# Design review: an antibody Fv against thioredoxin

Target, thioredoxin from unclassified Armatimonadota: MSNPIIQLTTANFKSEVLDNETPILIDFWAPWCGPCRAMKPILAEVAETVAGKARIAQLNVDDEPEIASIFGISSIPTCYLMKGNRALTSFTGVLPPGEVASRILAKVDTV

Starting Fv: VH: QVQLVQSGGGLVKPGGSLRLSCAASGFDTELARLSWIRQAPGKGLEWVSDIRYIPNLIEYADFVKGRLTISRDNVKNSMYLHMNSLRVEDTAVYYCARFYVPSAVWGQGTLVTVSA VL: EIVMTQSPGTLSLSPGETATLSCRASQMIDGFFLAWYQQRRGQAPRLLIYGASSRTTDTPDRFRGSGSGTDFILTISRLEPEDFAVYYCQYYDLHLSTFGQGTKLEIK

A model of the two together, with the target as the first chain:
Amino acid sequence: MSNPIIQLTTANFKSEVLDNETPILIDFWAPWCGPCRAMKPILAEVAETVAGKARIAQLNVDDEPEIASIFGISSIPTCYLMKGNRALTSFTGVLPPGEVASRILAKVDTV
Amino acid sequence: QVQLVQSGGGLVKPGGSLRLSCAASGFDTELARLSWIRQAPGKGLEWVSDIRYIPNLIEYADFVKGRLTISRDNVKNSMYLHMNSLRVEDTAVYYCARFYVPSAVWGQGTLVTVSA
Amino acid sequence: EIVMTQSPGTLSLSPGETATLSCRASQMIDGFFLAWYQQRRGQAPRLLIYGASSRTTDTPDRFRGSGSGTDFILTISRLEPEDFAVYYCQYYDLHLSTFGQGTKLEIK
Repeated sequence: MSNPIIQLTTANFKSEVLDNETPILIDFWAPWCGPCRAMKPILAEVAETVAGKARIAQLNVDDEPEIASIFGISSIPTCYLMKGNRALTSFTGVLPPGEVASRILAKVDTV
Repeated sequence: QVQLVQSGGGLVKPGGSLRLSCAASGFDTELARLSWIRQAPGKGLEWVSDIRYIPNLIEYADFVKGRLTISRDNVKNSMYLHMNSLRVEDTAVYYCARFYVPSAVWGQGTLVTVSA
Repeated sequence: EIVMTQSPGTLSLSPGETATLSCRASQMIDGFFLAWYQQRRGQAPRLLIYGASSRTTDTPDRFRGSGSGTDFILTISRLEPEDFAVYYCQYYDLHLSTFGQGTKLEIK
């Protein structure tokens, strides 16, 4: 079951996040952010673990400042787990893949 | 061009009701943080309320106390301020605004006058 | 609750001079959420500075924002007649939006 990491932009944000009922974890990052680069391999592992229950995405705050502003992103990396327009949980900083997956699964299994 | 166009103000008596409208063009209100800010005659700016569709969040200033409610309409790409139980101290110019880095857009302002 | 206090309340200067406007937060804040607005008589406010120090594309370079923590400054060099207006600082994060009470910059 494939669960590729989605690259979010302002152009696809509505269709990928708002118009899709499947939960999505959004990693807000930037290329100049050292800790953010550590998140990509973590998120690839998490994507395998949560396949079929949640999607994984990244949003570059330098390229998409308008979306970052709506979420009030002041430090990176920051992740939001979204279902439609609802934020199910959020966290800042790098976490181990098991911890990220656990936080996702805890929220997607509650209606 | 990004614009916010306001309507719906006027004169009402204390205890009355009004609905203020803020129509957006040039951007999708689903992807925006929209605010109501008011300014009493000769006074400073006072935040009233914010609405975001994503993440879904509505915030009010403490003085609102349930008398003013904010809403949005995706089809009309518009935001509203529903005003109830109005008091003389609610007399002000009401602005709608879109806040985001690196810019902000303000409506032209709508005067609400509450007097007996 | 975060309170933004501006000083002075009124500043009387002549064109060509330099204005220094202060905005103090009641507690430490992230300057990323600090903005400055100009409101000319009879107009809606307009954004000048965001992130404490970044100018919008429409803001002349004579406007400079600085500061951090609890203390923020807007400096306006080489005052032009159109700069005589009221200035507000704003703090806004995910949940809060609050304005200072304003500084009126008037012509002497």

The site combines the target's helical residues Phe13, Lys14, Leu18, Pro65, Glu66 and Ser69 to Phe71, strand residues Tyr80, Met82 and Arg86, and loop residues Gly72 to Ser74 and Asn85. At the start, CDR-H2 covers the hydrophobic patch around target Phe13, Ile70 and Phe71. CDR-H1 reaches target Phe13 and Lys14, CDR-H3 meets target Glu66, and CDR-L1 rests on target Ile73 and Ser74.

Binder residues are labelled heavy or light, and numbering is sequential along each chain. All structures and binding effects are computed predictions, not experimental measurements.

## 1. Heavy Tyr53 to Leu, heavy Pro55 to Tyr, light Phe32 to Gln

Computed against the starting design, this candidate is strongly negative for binding. Originally, heavy Tyr53 lies against target Leu18 and Asn85, heavy Pro55 against target Ile70 and Phe71, and light Phe32 against target Ile73 and Ser74. The candidate cannot be placed reliably, and no single substitution can be blamed.

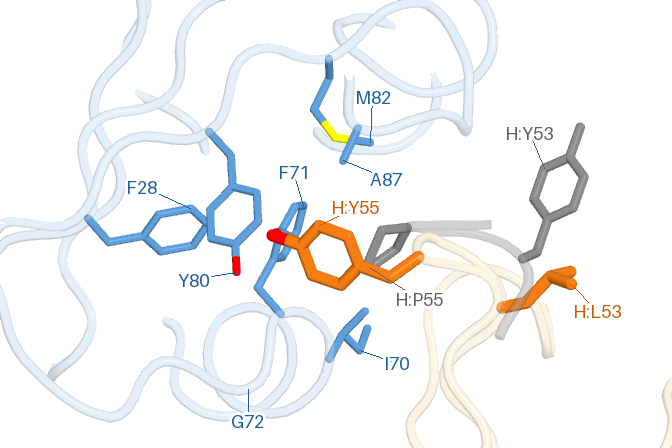
Heavy Pro55 to Tyr and Tyr53 to Leu, with old side chains gray, new ones orange, and target residues including Ile70, Phe71 and Tyr80 blue. Dashes in these pictures mark polar contacts in a single prediction; some don't hold up in repeat predictions, and the text doesn't count them.

## 2. Heavy Ala32 to Val

This mutant is expected to bind far less avidly than the starting design. The alanine only grazes target Ile70, and with valine the binding geometry becomes uncertain. Branching close to the backbone may disturb CDR-H1, although the contacts do not establish this.

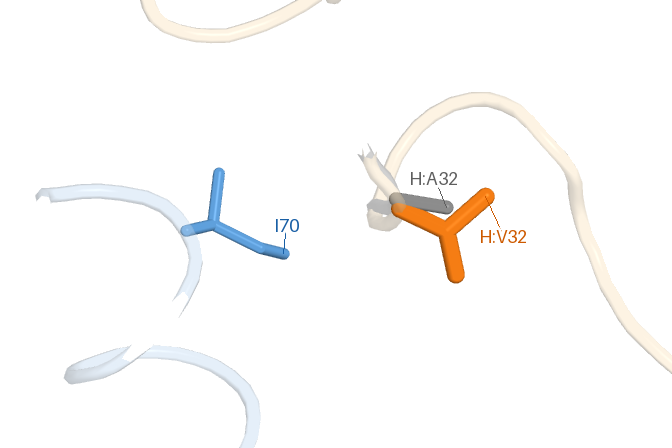
Heavy Ala32 to Val, beside target Ile70.

## 3. Heavy Pro55 to Leu

Applied to the starting design, this substitution yields a much tighter predicted binder and is carried forward. Proline rests on target Ile70 and Phe71. Leucine keeps target Phe71, reaches Tyr80 and Met82, and forms a backbone-to-backbone hydrogen bond with target Asn85. Neighbouring heavy Ile54 trades target Met82 and Asn85 for Ile70.

Leucine probably fills the hydrophobic patch better, and unlike proline it has a backbone NH available for hydrogen bonding.

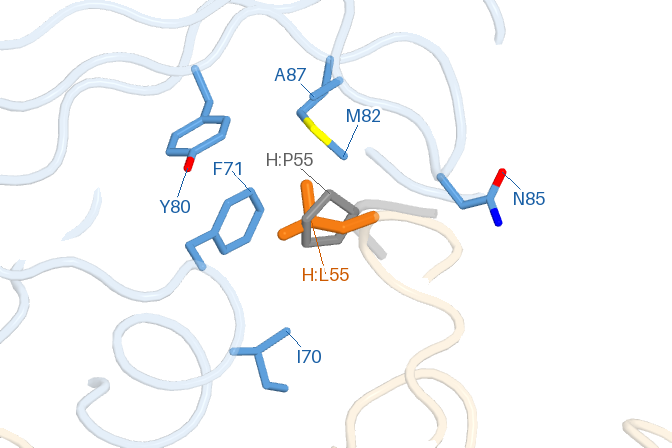
Heavy Pro55 to Leu, with target Phe71, Tyr80, Met82 and Asn85.

## 4. Heavy Ala32 to Met

It would seem that methionine leaves predicted affinity lower than in the best design so far. Alanine skims target Glu66 and Ile70, whereas methionine presses against Glu66. A nonpolar chain is a poor partner for a carboxylate, and together with the valine result this suggests that the position prefers a small residue.

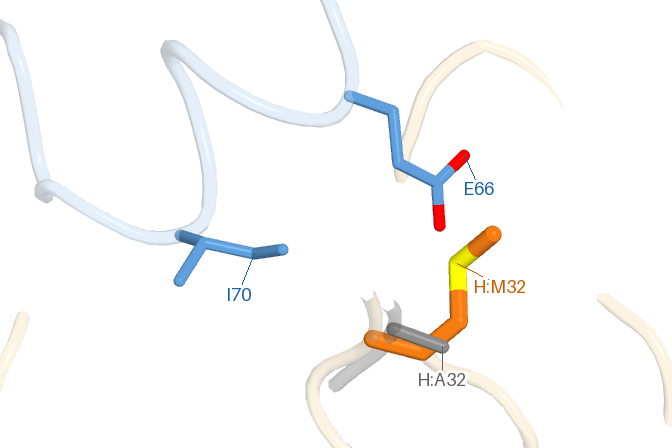
Heavy Ala32 to Met, with target Glu66 and Ile70.

## 5. Heavy Glu30 to Arg, Ala32 to Arg and Phe99 to Trp

These changes badly hurt predicted binding. Heavy Arg30 exchanges the salt bridge to target Lys14 for one to Asp19, but sits near the lysine's like charge. Heavy Arg32 hardly reaches target Ile70, while heavy Trp99 settles on target Ser69.

Heavy Asp28 picks up target Lys14, yet heavy Asn56 loses its backbone bond to target Asn85, and light Phe33 leaves target Gly72 and Ser74. Repulsion and these losses may outweigh the new salt bridges.

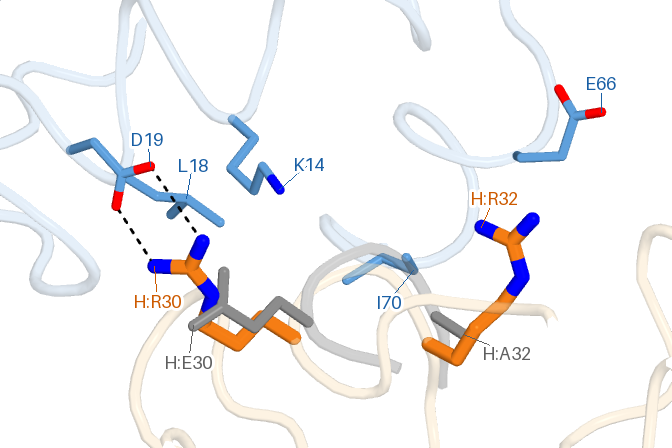
Heavy Glu30 to Arg and Ala32 to Arg, with target Lys14, Asp19 and Ile70.

## 6. Heavy Leu31 to Arg, Arg33 to Trp and Asn56 to Gly

Computed against the best design so far, this combination is strongly negative for binding. Beforehand, heavy Leu31 contacts target Phe13, heavy Arg33 brushes target Ile70, and heavy Asn56 bonds to the backbone of target Asn85. No dependable complex emerges afterwards. Charge beside a hydrophobic patch and a more flexible CDR-H2 are both possible causes.

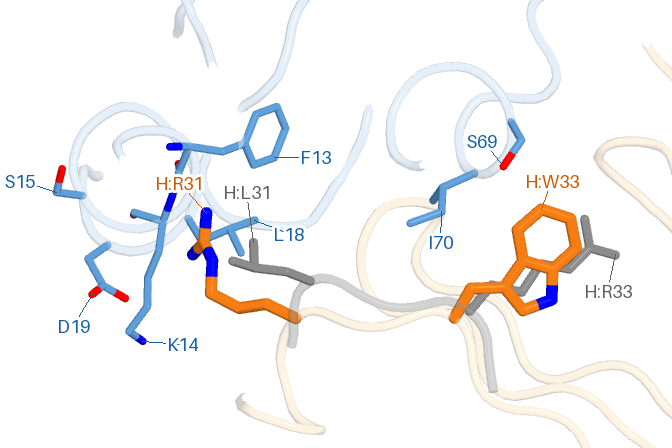
Heavy Leu31 to Arg and Arg33 to Trp, laid onto the earlier design's pose, with target Phe13, Leu18 and Ile70.

## 7. Heavy Tyr53 to Thr, heavy Phe99 to Lys, light Phe32 to Tyr

This mutant is expected to bind about as well as the best design so far, and is not kept. Heavy Thr53 retains the backbone hydrogen bond to target Asn85 but gives up packing against Leu18 and Asn85. Heavy Lys99 stays peripheral. Light Tyr32 adds a hydrogen bond to the backbone of target Ile73 and contact with Ser74, so gains and losses may cancel.

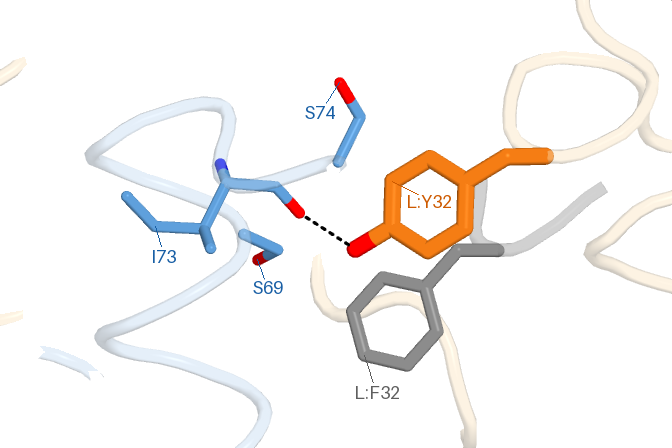
Light Phe32 to Tyr, with target Ser69, Ile73 and Ser74.

## 8. Light Phe33 to Asn

This substitution yields a binder predicted to be roughly equivalent to the best design so far, which stands. The ring covers target Gly72 and Ser74, whereas asparagine scarcely meets Ser74. Light Leu94 takes up target Gly72 and light Phe32 gains target Trp32, perhaps compensating.

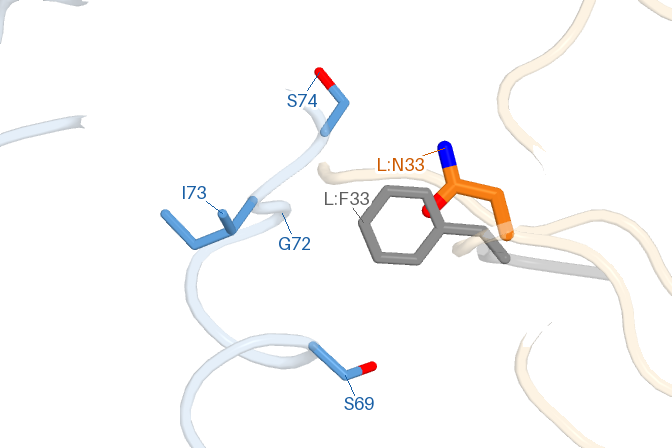
Light Phe33 to Asn, with target Gly72, Ile73 and Ser74.

## 9. Heavy Arg52 to Ile, Leu55 to His and Tyr100 to Arg

It would seem that this set leaves modelled affinity far lower. Isoleucine lacks the polar side chain with which heavy Arg52 bonds to the backbone of target Ile70. Histidine brings polarity where heavy Leu55 meets target Phe71, Tyr80 and Met82, and arginine replaces the ring resting on target Ser69. Any of these could matter, but the new contacts are too uncertain to read.

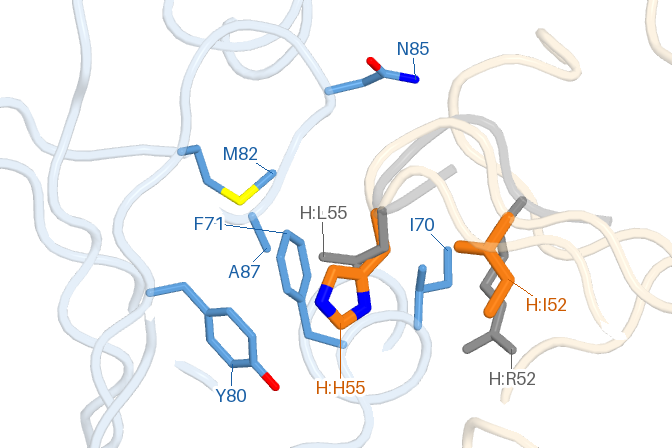
Heavy Leu55 to His and Arg52 to Ile, with target Ile70, Phe71, Tyr80 and Met82.

## 10. Heavy Leu31 to Gly

The change severely hurts predicted binding. Leucine sits against target Phe13, while glycine makes only faint contact with target Glu66 and Ile70. This lone substitution points to the leucine as important, probably for hydrophobic cover, for holding the shape of CDR-H1, or both.

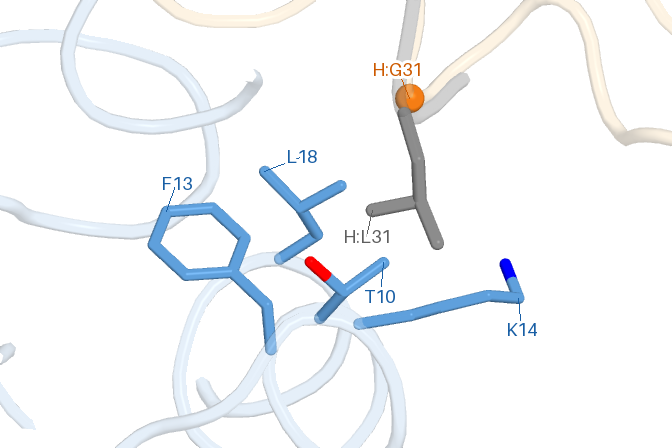
Heavy Leu31 to Gly, with target Thr10, Phe13, Lys14 and Leu18.

## 11. Heavy Ile54 to Val

Computed against the best design so far, this substitution is essentially flat for binding and is not adopted here. Valine contacts target Phe13, Leu18, Ile70 and Phe71 just as isoleucine does. The extra carbon appears dispensable as long as a branched hydrophobic residue occupies the patch.

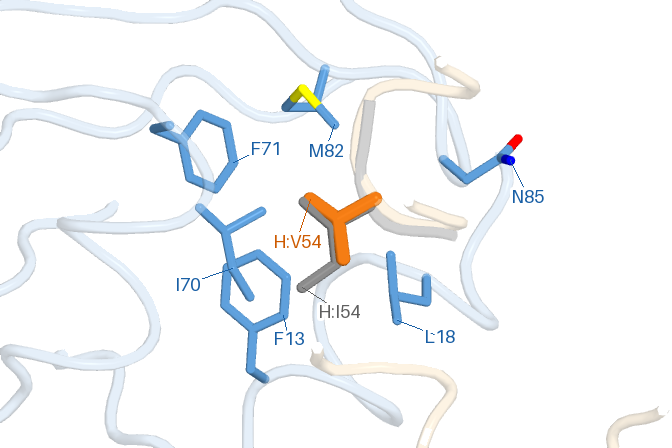
Heavy Ile54 to Val, with target Phe13, Leu18, Ile70 and Phe71.

## 12. Heavy Tyr100 to Leu

The mutant is predicted to bind much as the best design so far does, so tyrosine stays. Both side chains lie against target Ser69. In this setting, the contact seems to need neither an aromatic ring nor a hydroxyl.

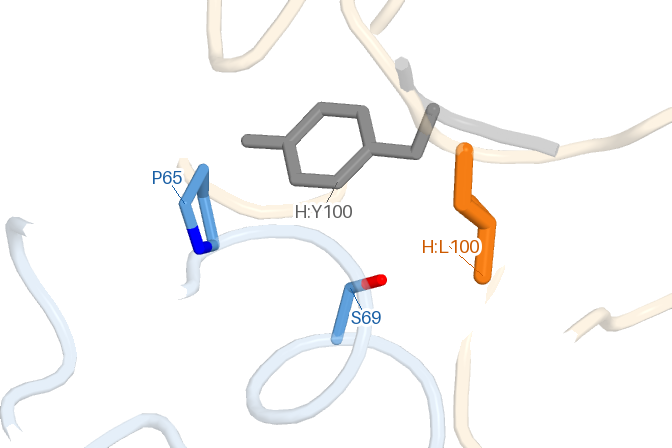
Heavy Tyr100 to Leu, with target Pro65 and Ser69.

## 13. Heavy Tyr53 to Trp

Tryptophan here yields a binder of about equal computed strength and is not retained. Either ring lies on target Leu18 and Asn85, and the backbone hydrogen bond to Asn85 persists. Heavy Tyr100 gains contact with target Pro65, but the larger ring itself finds no new partner.

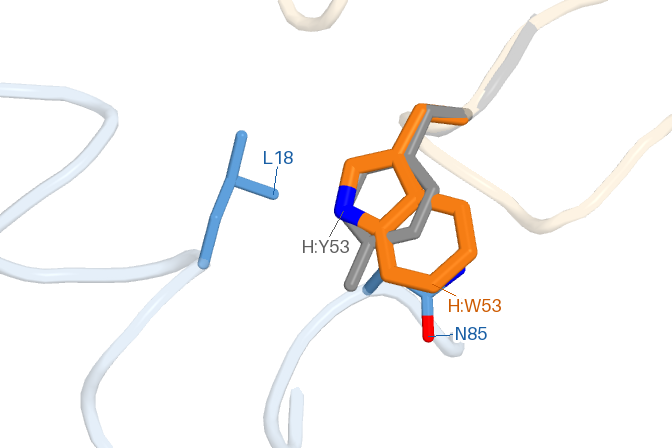
Heavy Tyr53 to Trp, with target Leu18 and Asn85.

## 14. Heavy Leu31 to Ser, heavy Phe99 to Tyr, light Tyr92 to Phe

These substitutions appear to leave predicted affinity much lower, with no trustworthy placement of the Fv. Before the change, heavy Leu31 engages target Phe13, while heavy Phe99 and light Tyr92 only skirt the surface around target Ser69. The glycine result makes loss of the leucine the leading suspect, though serine is not tested alone.

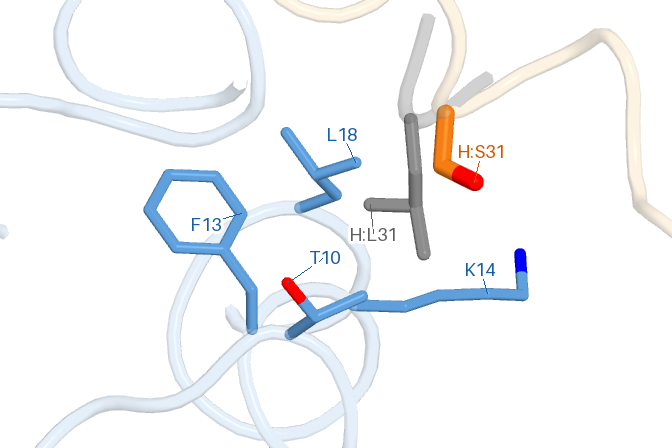
Heavy Leu31 to Ser, laid onto the earlier design's pose, with target Thr10, Phe13 and Leu18.

## 15. Heavy Phe99 to Leu

The change helps predicted binding and joins heavy Leu55 in the best design so far. Phenylalanine grazes target Glu66 and Ser69, and leucine has no consistent contact with the target. Elsewhere, heavy Tyr100 gains a backbone hydrogen bond to target Ser69 and heavy Glu30 packs against target Lys14, while light Phe33 leaves target Gly72. The benefit is probably indirect, perhaps through how CDR-H3 settles.

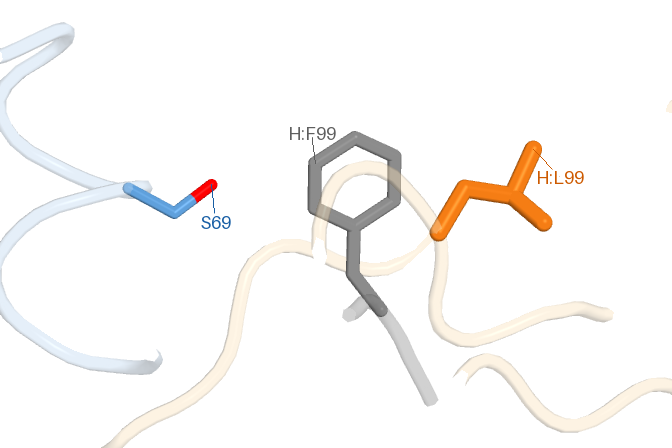
Heavy Phe99 to Leu, with target Ser69.

## 16. Heavy Arg33 to Tyr, Ile54 to Tyr and Asn56 to Gln

Computed against the best design so far, this candidate is strongly negative for binding. Beforehand, heavy Arg33 is marginal, heavy Ile54 nestles among target Phe13, Leu18, Ile70 and Phe71, and heavy Asn56 meets target Asn85 and Arg86. Tyrosine may be too bulky at heavy position 54, but the new arrangement is unresolved and the effects cannot be separated.

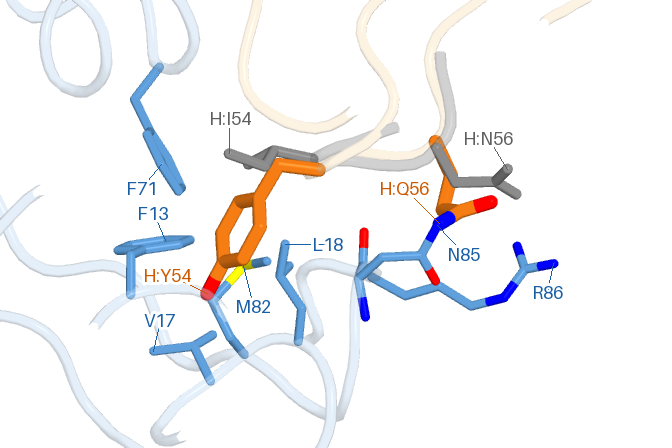
Heavy Ile54 to Tyr and Asn56 to Gln, laid onto the earlier design's pose, with target Phe13, Phe71, Asn85 and Arg86.

## 17. Heavy Arg52 to Gln, Ile54 to Val and Pro102 to Phe

This mutant is expected to bind more avidly than the best design so far, and all three substitutions are carried forward. Heavy Gln52 preserves the packing and hydrogen bond at target Ile70, and heavy Val54 keeps the same hydrophobic partners. Where proline has no lasting contact, heavy Phe102 lies on target Pro65 and Glu66.

Heavy Tyr100 exchanges its backbone bond for packing along target Glu66, Ser69 and Ile70, while heavy Val101 leaves target Glu66. Valine alone is neutral in candidate 11, so wider coverage of this helix is a plausible explanation, although glutamine may also contribute.

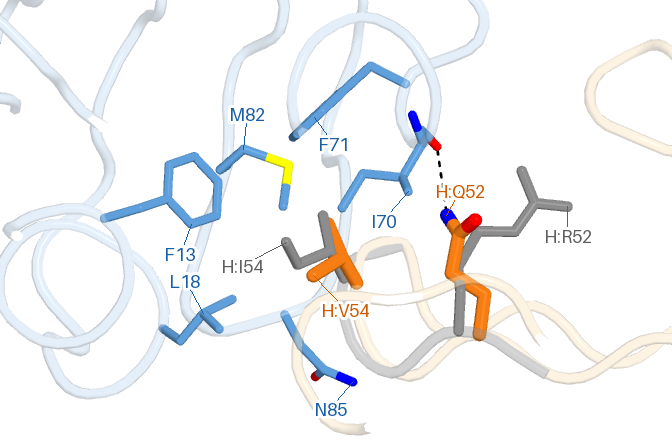
Heavy Ile54 to Val and Arg52 to Gln, with target Phe13, Leu18, Ile70 and Phe71.

## 18. Heavy Leu31 to Tyr, Tyr53 to Met and Tyr100 to Leu

Together these changes greatly hurt predicted binding, and the Fv sits differently on the target. Heavy position 31 moves from glancing contacts around target Phe13 to equally faint ones around target Trp32 and Val61. Heavy Met53 loses target Leu18 and Asn85, and heavy Leu100 meets target Gly72 instead of the helix. Another replacement of heavy Leu31 is suspect, but its share is unknown.

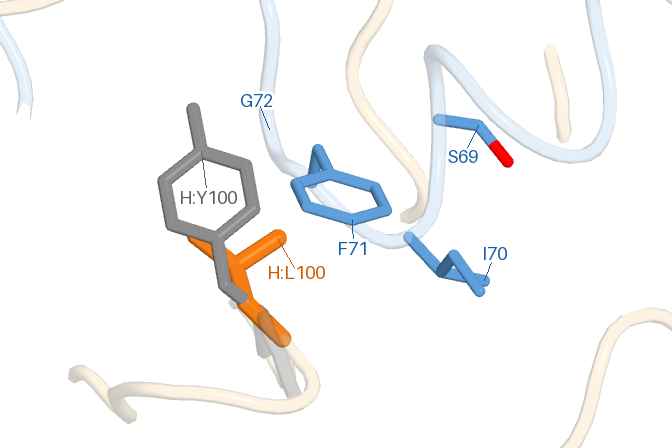
Heavy Tyr100 to Leu, with the earlier binder laid onto this candidate's pose, beside target Ser69, Ile70, Phe71 and Gly72.

## The resulting design

Candidate 17 is the overall best: VH: QVQLVQSGGGLVKPGGSLRLSCAASGFDTELARLSWIRQAPGKGLEWVSDIQYVLNLIEYADFVKGRLTISRDNVKNSMYLHMNSLRVEDTAVYYCARLYVFSAVWGQGTLVTVSA VL: EIVMTQSPGTLSLSPGETATLSCRASQMIDGFFLAWYQQRRGQAPRLLIYGASSRTTDTPDRFRGSGSGTDFILTISRLEPEDFAVYYCQYYDLHLSTFGQGTKLEIK

It carries heavy Arg52 to Gln, Ile54 to Val, Pro55 to Leu, Phe99 to Leu and Pro102 to Phe. It is predicted to bind far better than the starting design, with a confidently modelled interface.

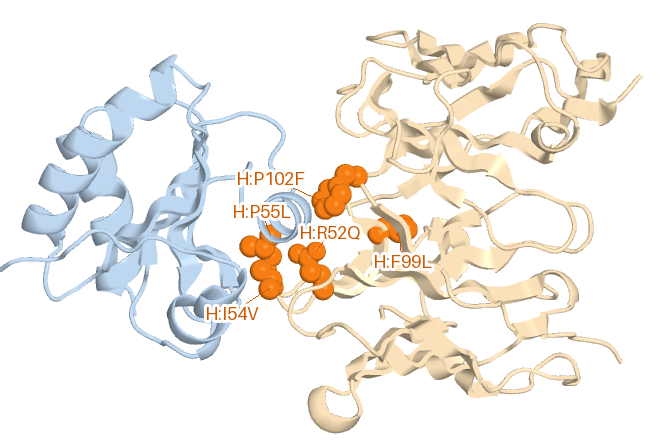
The whole final complex, with the target pale blue, the binder pale orange and side chains that differ from the start as orange spheres.

## What this target wants from a binder

The predictions favor an interface centred on CDR-H2. Heavy position 55 benefits most clearly from leucine, which reaches target Phe71, Tyr80 and Met82, while heavy 54 takes valine or isoleucine and heavy 53 accepts tyrosine or tryptophan. Around this core, the favored designs keep backbone hydrogen bonds to target Asn85 and a donor at heavy 52, glutamine or arginine, for the backbone of target Ile70.

On the flanks, they retain heavy Glu30 opposite target Lys14, along with heavy Leu31 and a small heavy Ala32. In CDR-H3, leucine is preferred to phenylalanine at heavy 99, and the best design lays rings at heavy 100 and 102 along the target helix. The light-chain contacts near target Ser74 appear more forgiving.

The predictions argue against replacing heavy Leu31 or enlarging heavy Ala32. Less firmly, because the evidence comes from combined substitutions, they also discourage positive charge at heavy 30, a bulky ring at heavy 54 and polar aromatics at heavy 55.